The target is AbiEi, a bacterial transcriptional regulator and type IV antitoxin, possibly shown here as a single domain: MYSSQNKDILFLIYGSEKSIFTLTDVAMLAGEADFGSLNKKLNYYVHQGKLQNPVRGIYAKSGYKATELCCRLYTPSYISLEYVLQQAGIIFQYDERITAISYLSRNLEIAGQTYKYRKIKGEILICTQGIQQINQVNIATPERAFLDLMYLNSHYYFDNISPLNKELVEQLLEIYQNKRLSHRVHKLLSYG

The starting design is a minibinder of 63 residues: MSLLDKLSTEQVERLQRMESRAKTDEEFVEFLEALYEAVKEYLTPDQREQFKEAYEFRIRLNQ

Here is the predicted structure of the unmutated complex.
């Protein structure tokens, strides 16, 4: 039995701006406390092809974006690193992976899409500077993605740093509280 | 946030009936198309493309 207004759960899901739902998300959306009943209903819709279940515990609308799933698989997280830098023209090597920052490191493949999470310490992870939320996707600016990668890999080589906004890089450096990182970045940007 | 809050009661009731009565893939696609038409003016261009992919994906599977 659905909550007020007699709307069924599937209708509420498709009426949402989100495309990725945990069981808790659906329970809150429907005002339903019985997780067993919800799980049965959601699995029924998956069986009918009206929802997808790309990974255990996560339900999705047909046509969901892999970037949205990436941000929901492990929370908190944001897309960063090579994925962002490739699109910004800062690294040239093609890579079909979606790369993200979170509280853990993981490599996994879901429905033909590869995801790579790199762990970063919580003090950096919770900082929202240089991260945009666009259509349920948390994604770093090129400057934040550059710094994340420099922080995590002391020997990484970048093909083209000219797209970076140097003033924004300087502002974002404070997130990392790391003098060695700041020194390396200043040295690198003095050549570009 | 719920896009349904942007719609009239009559619109919501009609869409809910279409959803609940959809037994075939084609009928479910018809529901999705109708939902899109009702909410598209409240969506950004990126959200519109994402929404349309949901039912266009299902159309391609039926071909």
């Amino acid at each position: 039995m659905y909550s007020s207004q007699n709307k069924d759960i599937l209708f509420l899901i498709y009426g949402s701006e989100k495309s990725i739902f945990t069981l808790t998300d659906v329970a809150m959306l429907a005002g339903e406390a019985d997780f067993g009943s919800l799980n049965k209903k959601l699995n029924y819709y998956v069986h009918q092809g009206k929802l997808q279940n790309p990974v255990r515990g996560i339900y999705a609308k047909s046509g969901y974006k892999a970037t949205e799933l990436c941000c929901r698989l492990y929370t908190p997280s944001y897309i960063s690193l090579e994925y962002v830098l490739q699109q910004a023209g800062i690294i040239f090597q093609y890579d079909e992976r979606i790369t993200a920052i979170s509280y853990l490191s993981r490599n996994l493949e879901i429905a033909g899409q590869t995801y790579k999470y790199r762990k970063i310490k919580g003090e950096i992870l919770i900082c929202t500077q240089g991260i945009q939320q666009i259509n349920q996707v948390n994604i770093a600016t090129p400057e934040r993605a550059f710094l994340d990668l420099m922080y995590l890999n002391s020997h990484y080589y970048f093909d083209n740093i000219s797209p970076l906004n140097k003033e924004l890089v300087e502002q974002l450096l404070e997130i990392y509280q790391n003098k060695r990182l700041s020194h390396r970045v200043h040295k690198l940007l003095s050549y570009g | 946030m719920s896009l349904l809050d942007k719609l009239s009661t009559e619109q919501v009731e009609r869409l809910q009936r279409m959803e609940s009565r959809a037994k075939t893939d084609e009928e479910f696609v018809e529901f999705l198309e109708a939902l899109y038409e009702a909410v598209k003016e409240y969506l950004t261009p990126d959200q519109r493309e994402q929404f349309k992919e949901a039912y266009e994906f299902r159309i391609r599977l039926n071909q």

The site centres on a helical stretch of the target bearing Leu10, Phe11 and Tyr14, which meets the binder's first two helices. The binder's N-terminal loop runs beside target Gly15 and Glu17, while its third helix reaches target Gly49 and Lys65. All structures here are computed, and every change in binding reflects a prediction of the interface rather than a measurement. Each trial makes replacements in the baseline, the best binder so far.

Problem: In trial 1, should Leu4→Ala with Ala22→Met be prioritized when choosing binders to make?

Solution: No, predicted binding falls sharply. In the baseline, loop residue Leu4 rests against target Phe11 and Gly15, and the backbone of Ala22 hydrogen-bonds to target Lys50. The variant cannot be placed reliably. Alanine may leave a hydrophobic gap, or methionine may crowd its loop. The baseline stays.

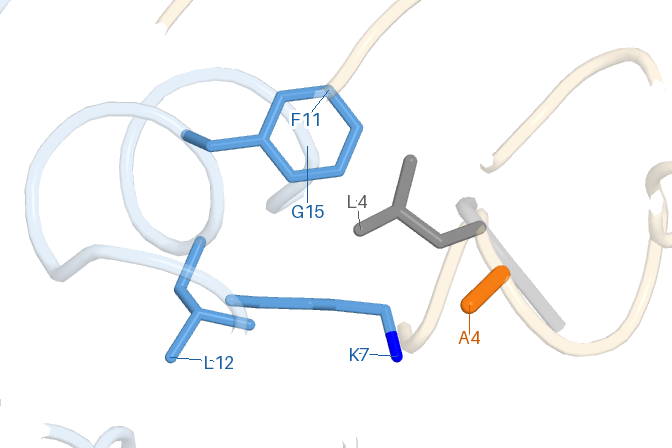
Leu4→Ala is overlaid on the baseline pose near target Phe11 and Gly15, with the old side chain gray, the new one orange and target residues blue. The close-ups each come from a single predicted structure, whose polar contacts are dashed; the text follows the consensus of the predictions, so the two can differ.

Problem: In trial 2, does Leu3→Tyr with Gln50→Val leave predicted binding unchanged?

Solution: No, it goes up. Tyr3 keeps the backbone hydrogen bond to target Gly15 and extends its contact from Glu17 to Gly15 and Ser16, as a broad ring lying along a loop can. In helix 3, Val50 gives up glutamine's hydrogen bonds to target Ser19 and Glu68, but still touches Lys65 and adds Gly63. Closer packing at either position could explain the gain. Both replacements enter the baseline.

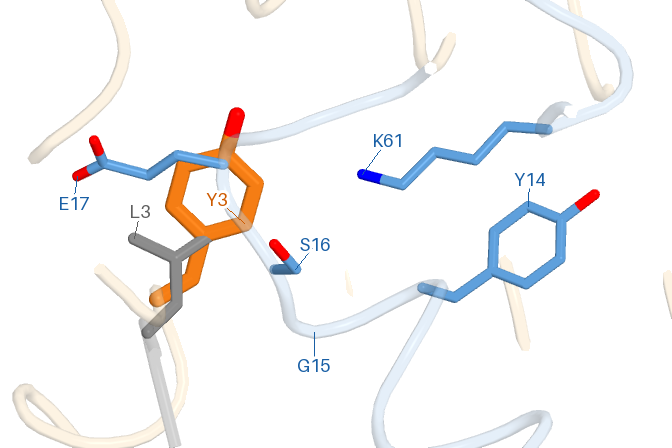
Leu3→Tyr is shown beside target Gly15, Ser16 and Glu17.

Problem: Up, down or flat: where does predicted binding go in trial 3, after Phe28→Leu and Val50→Ala?

Solution: Far down. Phe28, in helix 2, spans target Leu10, Tyr14 and Lys50, while Val50 sits against target Gly63 and Lys65. With both side chains shrunk, no dependable binding arrangement emerges. Lost nonpolar surface is a plausible cause, though its share at each position is unknown. Neither replacement is kept.

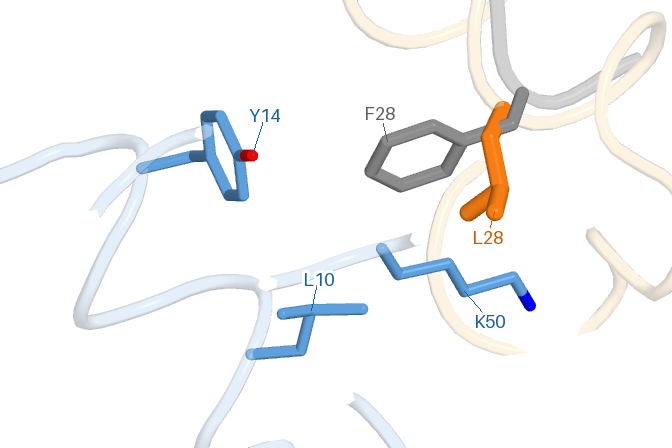
Phe28→Leu is overlaid on the baseline pose among target Leu10, Tyr14 and Lys50.

Problem: Would you expect Phe31→Trp with Gln47→Met, in trial 4, to destabilise the complex?

Solution: Yes, it is predicted to be much less stable. Phe31, in helix 2, nestles against target Phe11 and Tyr14, and Gln47, in helix 3, touches target Asn135. The variant's position is uncertain. Tryptophan may be too large for this aromatic cluster, and methionine offers asparagine a poor polar partner. The baseline holds.

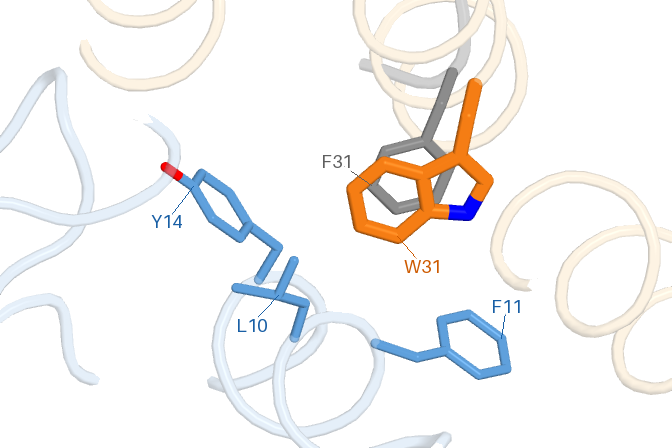
Phe31→Trp appears with target Leu10, Phe11 and Tyr14.

Problem: Does the pair in trial 5, Leu15→Pro and Phe57→Ile, deserve priority?

Solution: No, binding is expected to drop steeply. Leu15 presses on target Phe11 from helix 1, whereas Phe57, in helix 3, only grazes target Gln52 and Ser62. No trustworthy pose remains. Proline lacks the backbone hydrogen a helix needs, making it a natural suspect, but the isoleucine may also contribute. Both are dropped.

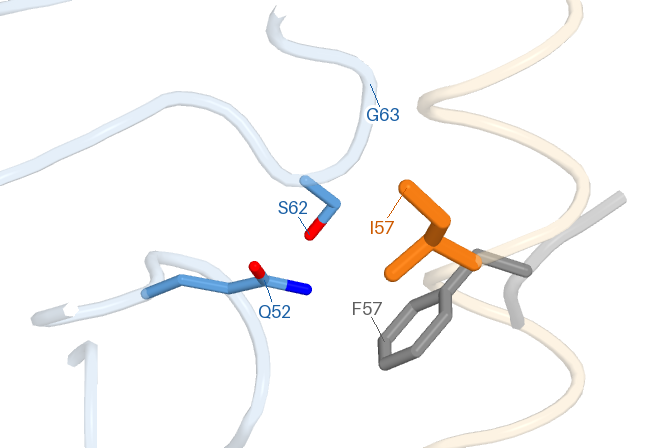
Phe57→Ile is overlaid on the baseline pose near target Gln52, Ser62 and Gly63.

Problem: Is predicted binding the same after Phe57→His and Arg58→Glu in trial 6?

Solution: No, it is far weaker. Beside the lightly engaged Phe57, Arg58 hydrogen-bonds to the backbone of target Gly49. The variant finds no settled placement. Glutamate cannot donate that bond and reverses the charge, while histidine makes the neighbouring position more polar; either could hurt. The baseline is unchanged.

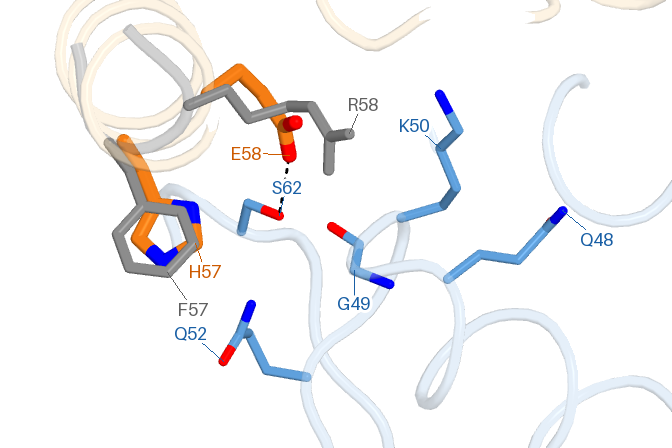
Phe57→His and Arg58→Glu are drawn with target Gly49, Lys50, Gln52 and Ser62.

Problem: In trial 7, do Leu4→Met and Leu32→Met send predicted binding up, down or nowhere?

Solution: Down, by a wide margin. Leu4 covers target Phe11 and Gly15, and Leu32, in helix 2, leans on target Tyr14. The variant yields no reliable complex. Methionine is also hydrophobic, so leucine's branched, less flexible shape may matter at one or both positions. The leucines stay.

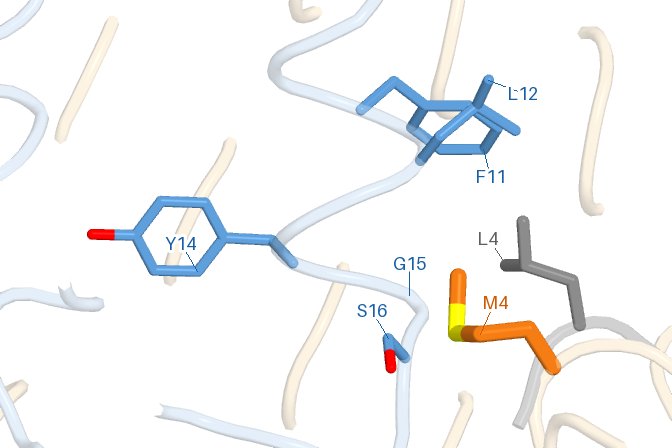
Leu4→Met is overlaid on the baseline pose near target Phe11, Tyr14 and Gly15.

Problem: Is the complex likely to be destabilised by Tyr3→Phe with Leu35→Ile in trial 8?

Solution: Yes, severely so in the prediction. Tyr3 lies along target Gly15 to Glu17, and Leu35, in helix 2, meets target Tyr14. The variant's placement is unresolved. The old contacts do not explain so large an effect from a lost hydroxyl and a shifted branch point, although isoleucine does suit helices less well. Neither is adopted.

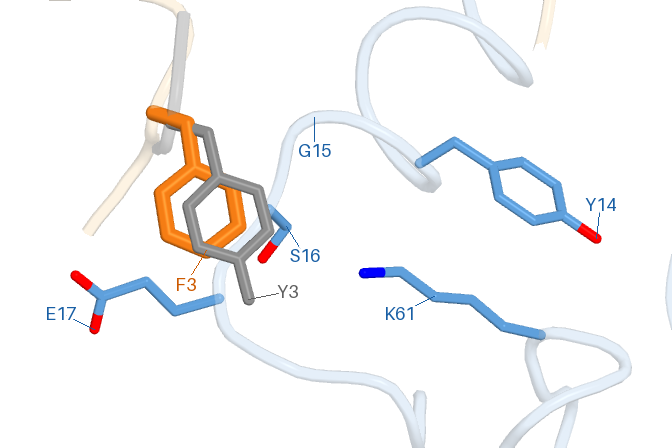
Tyr3→Phe is shown next to target Gly15, Ser16 and Glu17.

Problem: Would you put the variant in trial 9, with Tyr3→Ala and Gln47→Phe, high on the list to make?

Solution: No, its computed binding is much poorer, and it has no convincing pose. Alanine removes the ring that covers target Gly15 to Glu17, and phenylalanine puts a bulky nonpolar group where Gln47 touches target Asn135. Either could be responsible. The baseline stands.

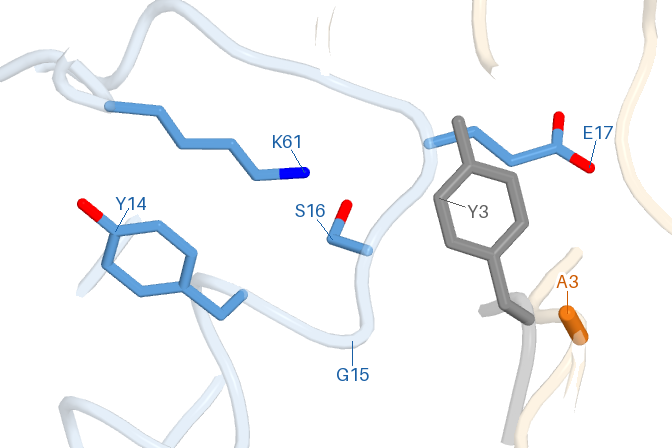
Tyr3→Ala is drawn against target Gly15, Ser16 and Glu17.

Problem: Do Met1→Gly and Gln47→Asp, in trial 10, leave predicted binding where it is?

Solution: No, it rises. Gly1 loses methionine's packing against target Glu17 but preserves their backbone hydrogen bond, which needs no side chain. Asp47 still touches target Asn135, now hydrogen-bonds to it, and forms a salt bridge with target Lys65. Binder Lys6 also gains a salt bridge to target Glu17. Better charge pairing probably helps, though neither replacement is tested alone. Both join the baseline.

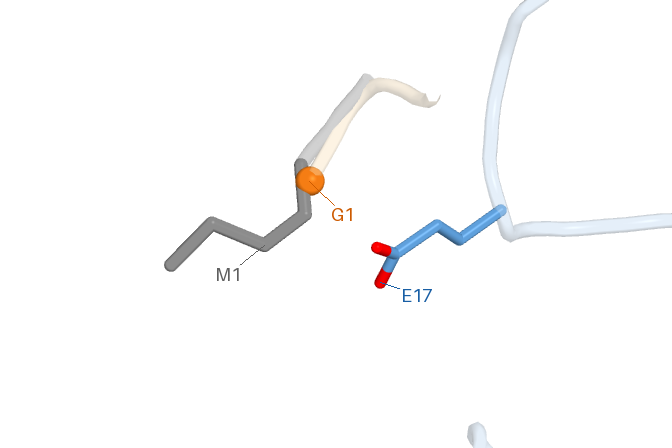
Met1→Gly is shown beside target Glu17.

Problem: Up, down or flat: what is predicted for Glu19→Gln with Phe31→Tyr in trial 11?

Solution: Down, and heavily. Glu19, in helix 1, lies against target Leu10 and Phe11 near the like-charged Asp8, so neutralising it might seem helpful. Yet the binder shifts: Gln19 hydrogen-bonds to the backbone of target Phe158 and Ile161, while Tyr31 leaves target Phe11 and Tyr14 to bond with Tyr157 and the Asp159 backbone. The added hydroxyl may fit poorly in the original aromatic cluster. The baseline remains.

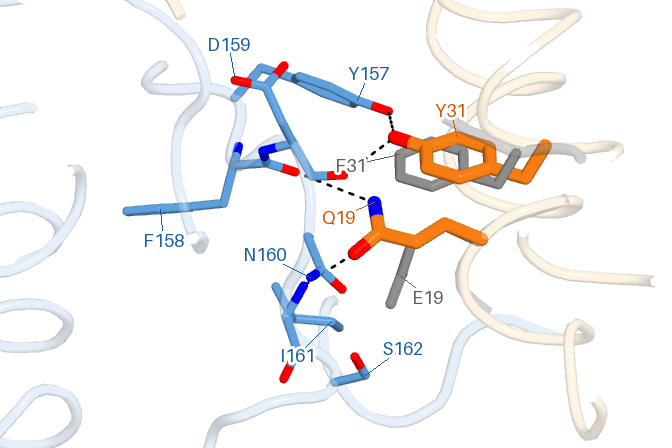
Glu19→Gln and Phe31→Tyr are shown, with the two binders overlaid, near target Tyr157, Phe158, Asp159 and Ile161.

Problem: Would you expect Gly1→Asn with Val50→Trp to destabilise the complex in trial 12?

Solution: Yes, the predicted loss is large. The binder adopts a different pose, giving up Gly1's bond to target Glu17 and Val50's contact with target Lys65. Asn1 merely brushes target Glu174 and Gln177, and Trp50 settles on a patch including target Pro76, Tyr78 and Ile126. Tryptophan may not fit where valine sits, and its new contacts do not rescue the variant. Both are discarded.

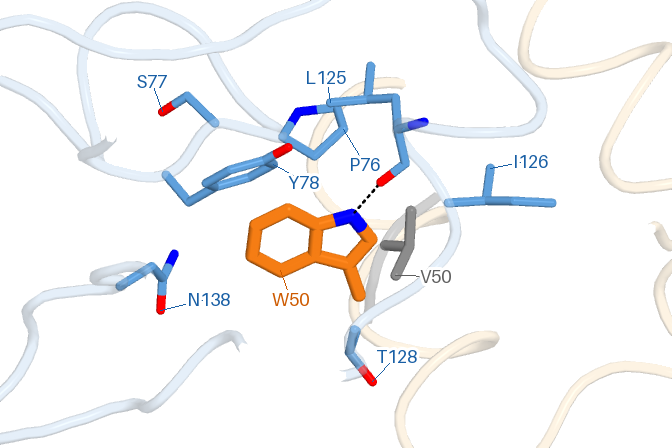
Val50→Trp is shown, with the two binders overlaid, among target Pro76, Tyr78, Ile126 and Thr128.

Problem: Should Gln16→Leu with Phe51→Met, in trial 13, be given priority?

Solution: No, predicted binding declines greatly, leaving no well-defined pose. Gln16, in helix 1, touches target Phe11 in this baseline, while Phe51, in helix 3, has no consistent target contact. These contacts explain little. Leucine may lack a useful polar tip, or Phe51 may support the binder's own fold. Neither is carried forward.

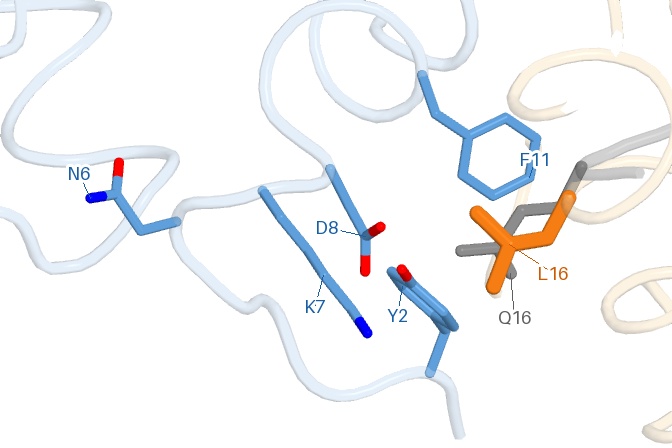
Gln16→Leu appears with target Asn6, Lys7, Asp8 and Phe11.

Problem: In trial 14, does Ser20→Tyr with Asp47→Trp leave predicted binding unchanged?

Solution: No, it goes down. Ser20, in helix 1, only skims target Asp8, and Tyr20 makes no lasting contact. Trp47 still touches target Asn135, but loses aspartate's hydrogen bond to it and the salt bridge with target Lys65. Those polar losses are the likelier explanation. The baseline is retained.

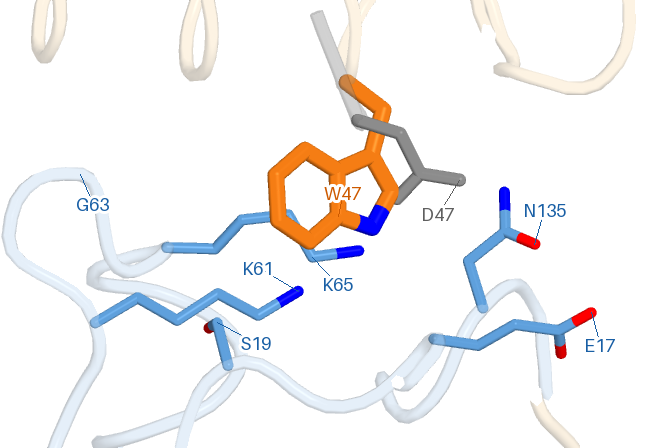
Asp47→Trp is drawn with target Gly63, Lys65 and Asn135.

Problem: Does predicted binding move up, move down or stay flat with Glu53→Arg and Arg58→His in trial 15?

Solution: Up. In this baseline, Glu53 hardly reaches target Ser62 and Gly63, and Arg58 has no stable partner. Arg53, a long hydrogen-bond donor, now bonds to the backbone of target Gly63 and Tyr64. His58 touches and hydrogen-bonds to target Ser62, and binder Phe57 settles against target Gln52 and Ser62. This closer fit of helix 3 apparently outweighs losing the salt bridge between binder Lys6 and target Glu17. The pair enters the baseline.

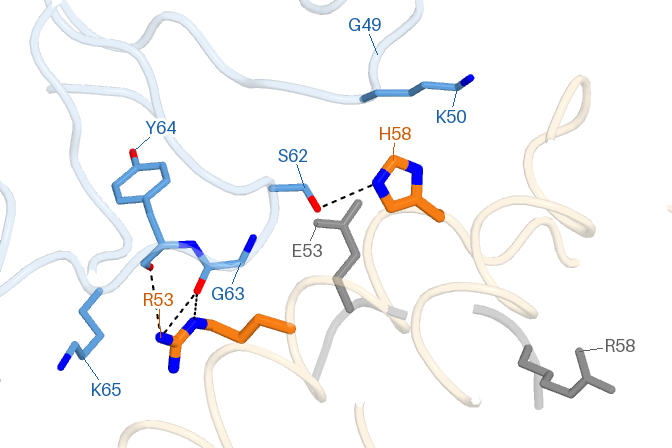
Glu53→Arg and Arg58→His are shown with target Ser62, Gly63 and Tyr64.

Problem: In trial 16, are Gln16→Leu and Phe57→Ile likely to destabilise the complex?

Solution: Yes, greatly, according to the prediction. Gln16 here hydrogen-bonds to the backbone of target Asn6 and touches Lys7 and Phe11. Leu16 cannot make that bond and contacts target Asp8 and Phe11 instead. Ile57 keeps target Ser62 but loses Gln52. The pose shifts, and binder Phe31 parts from target Tyr14, suggesting the disturbance spreads into the aromatic cluster. Neither replacement is kept.

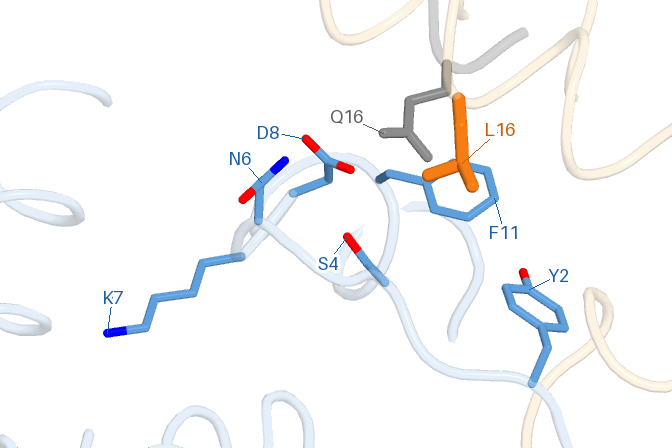
Gln16→Leu is shown near target Asn6, Lys7, Asp8 and Phe11.

The best design overall comes from trial 15 and carries Met1→Gly, Leu3→Tyr, Gln47→Asp, Gln50→Val, Glu53→Arg and Arg58→His. It is predicted to bind far better than the start, with a confidently modelled interface: GSYLDKLSTEQVERLQRMESRAKTDEEFVEFLEALYEAVKEYLTPDDREVFKRAYEFHIRLNQ

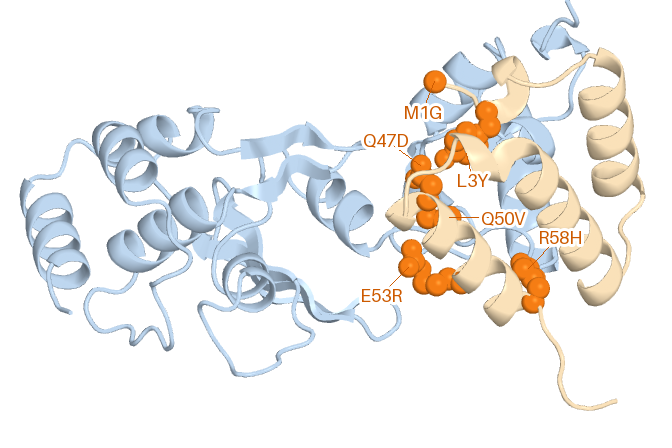
The whole final complex shows the target in pale blue, the binder in pale orange and the side chains that differ from the start as orange spheres.

The predictions favor a closely fitted hydrophobic face over target Leu10, Phe11 and Tyr14, supplied by binder Leu4, Val12, Leu15, Phe28, Phe31, Leu32 and Leu35, with polar Gln16 at its edge. Along target Gly15 to Glu17, they favor backbone hydrogen bonds from the binder's opening loop, with a tyrosine ring at position 3 and no need for a side chain at position 1. On helix 3, they favor an acid at 47 for target Lys65, a compact valine at 50, an aromatic ring at 57, and hydrogen-bonding arginine and histidine at 53 and 58 for target Ser62 to Tyr64.

Since every trial changes a pair of residues, these preferences are inferences. With that caution, the predictions argue against shrinking, enlarging or reshaping the hydrophobic face, putting proline in helix 1, substituting leucine at 16 or isoleucine at 57, and placing bulky nonpolar side chains at 47 or 50.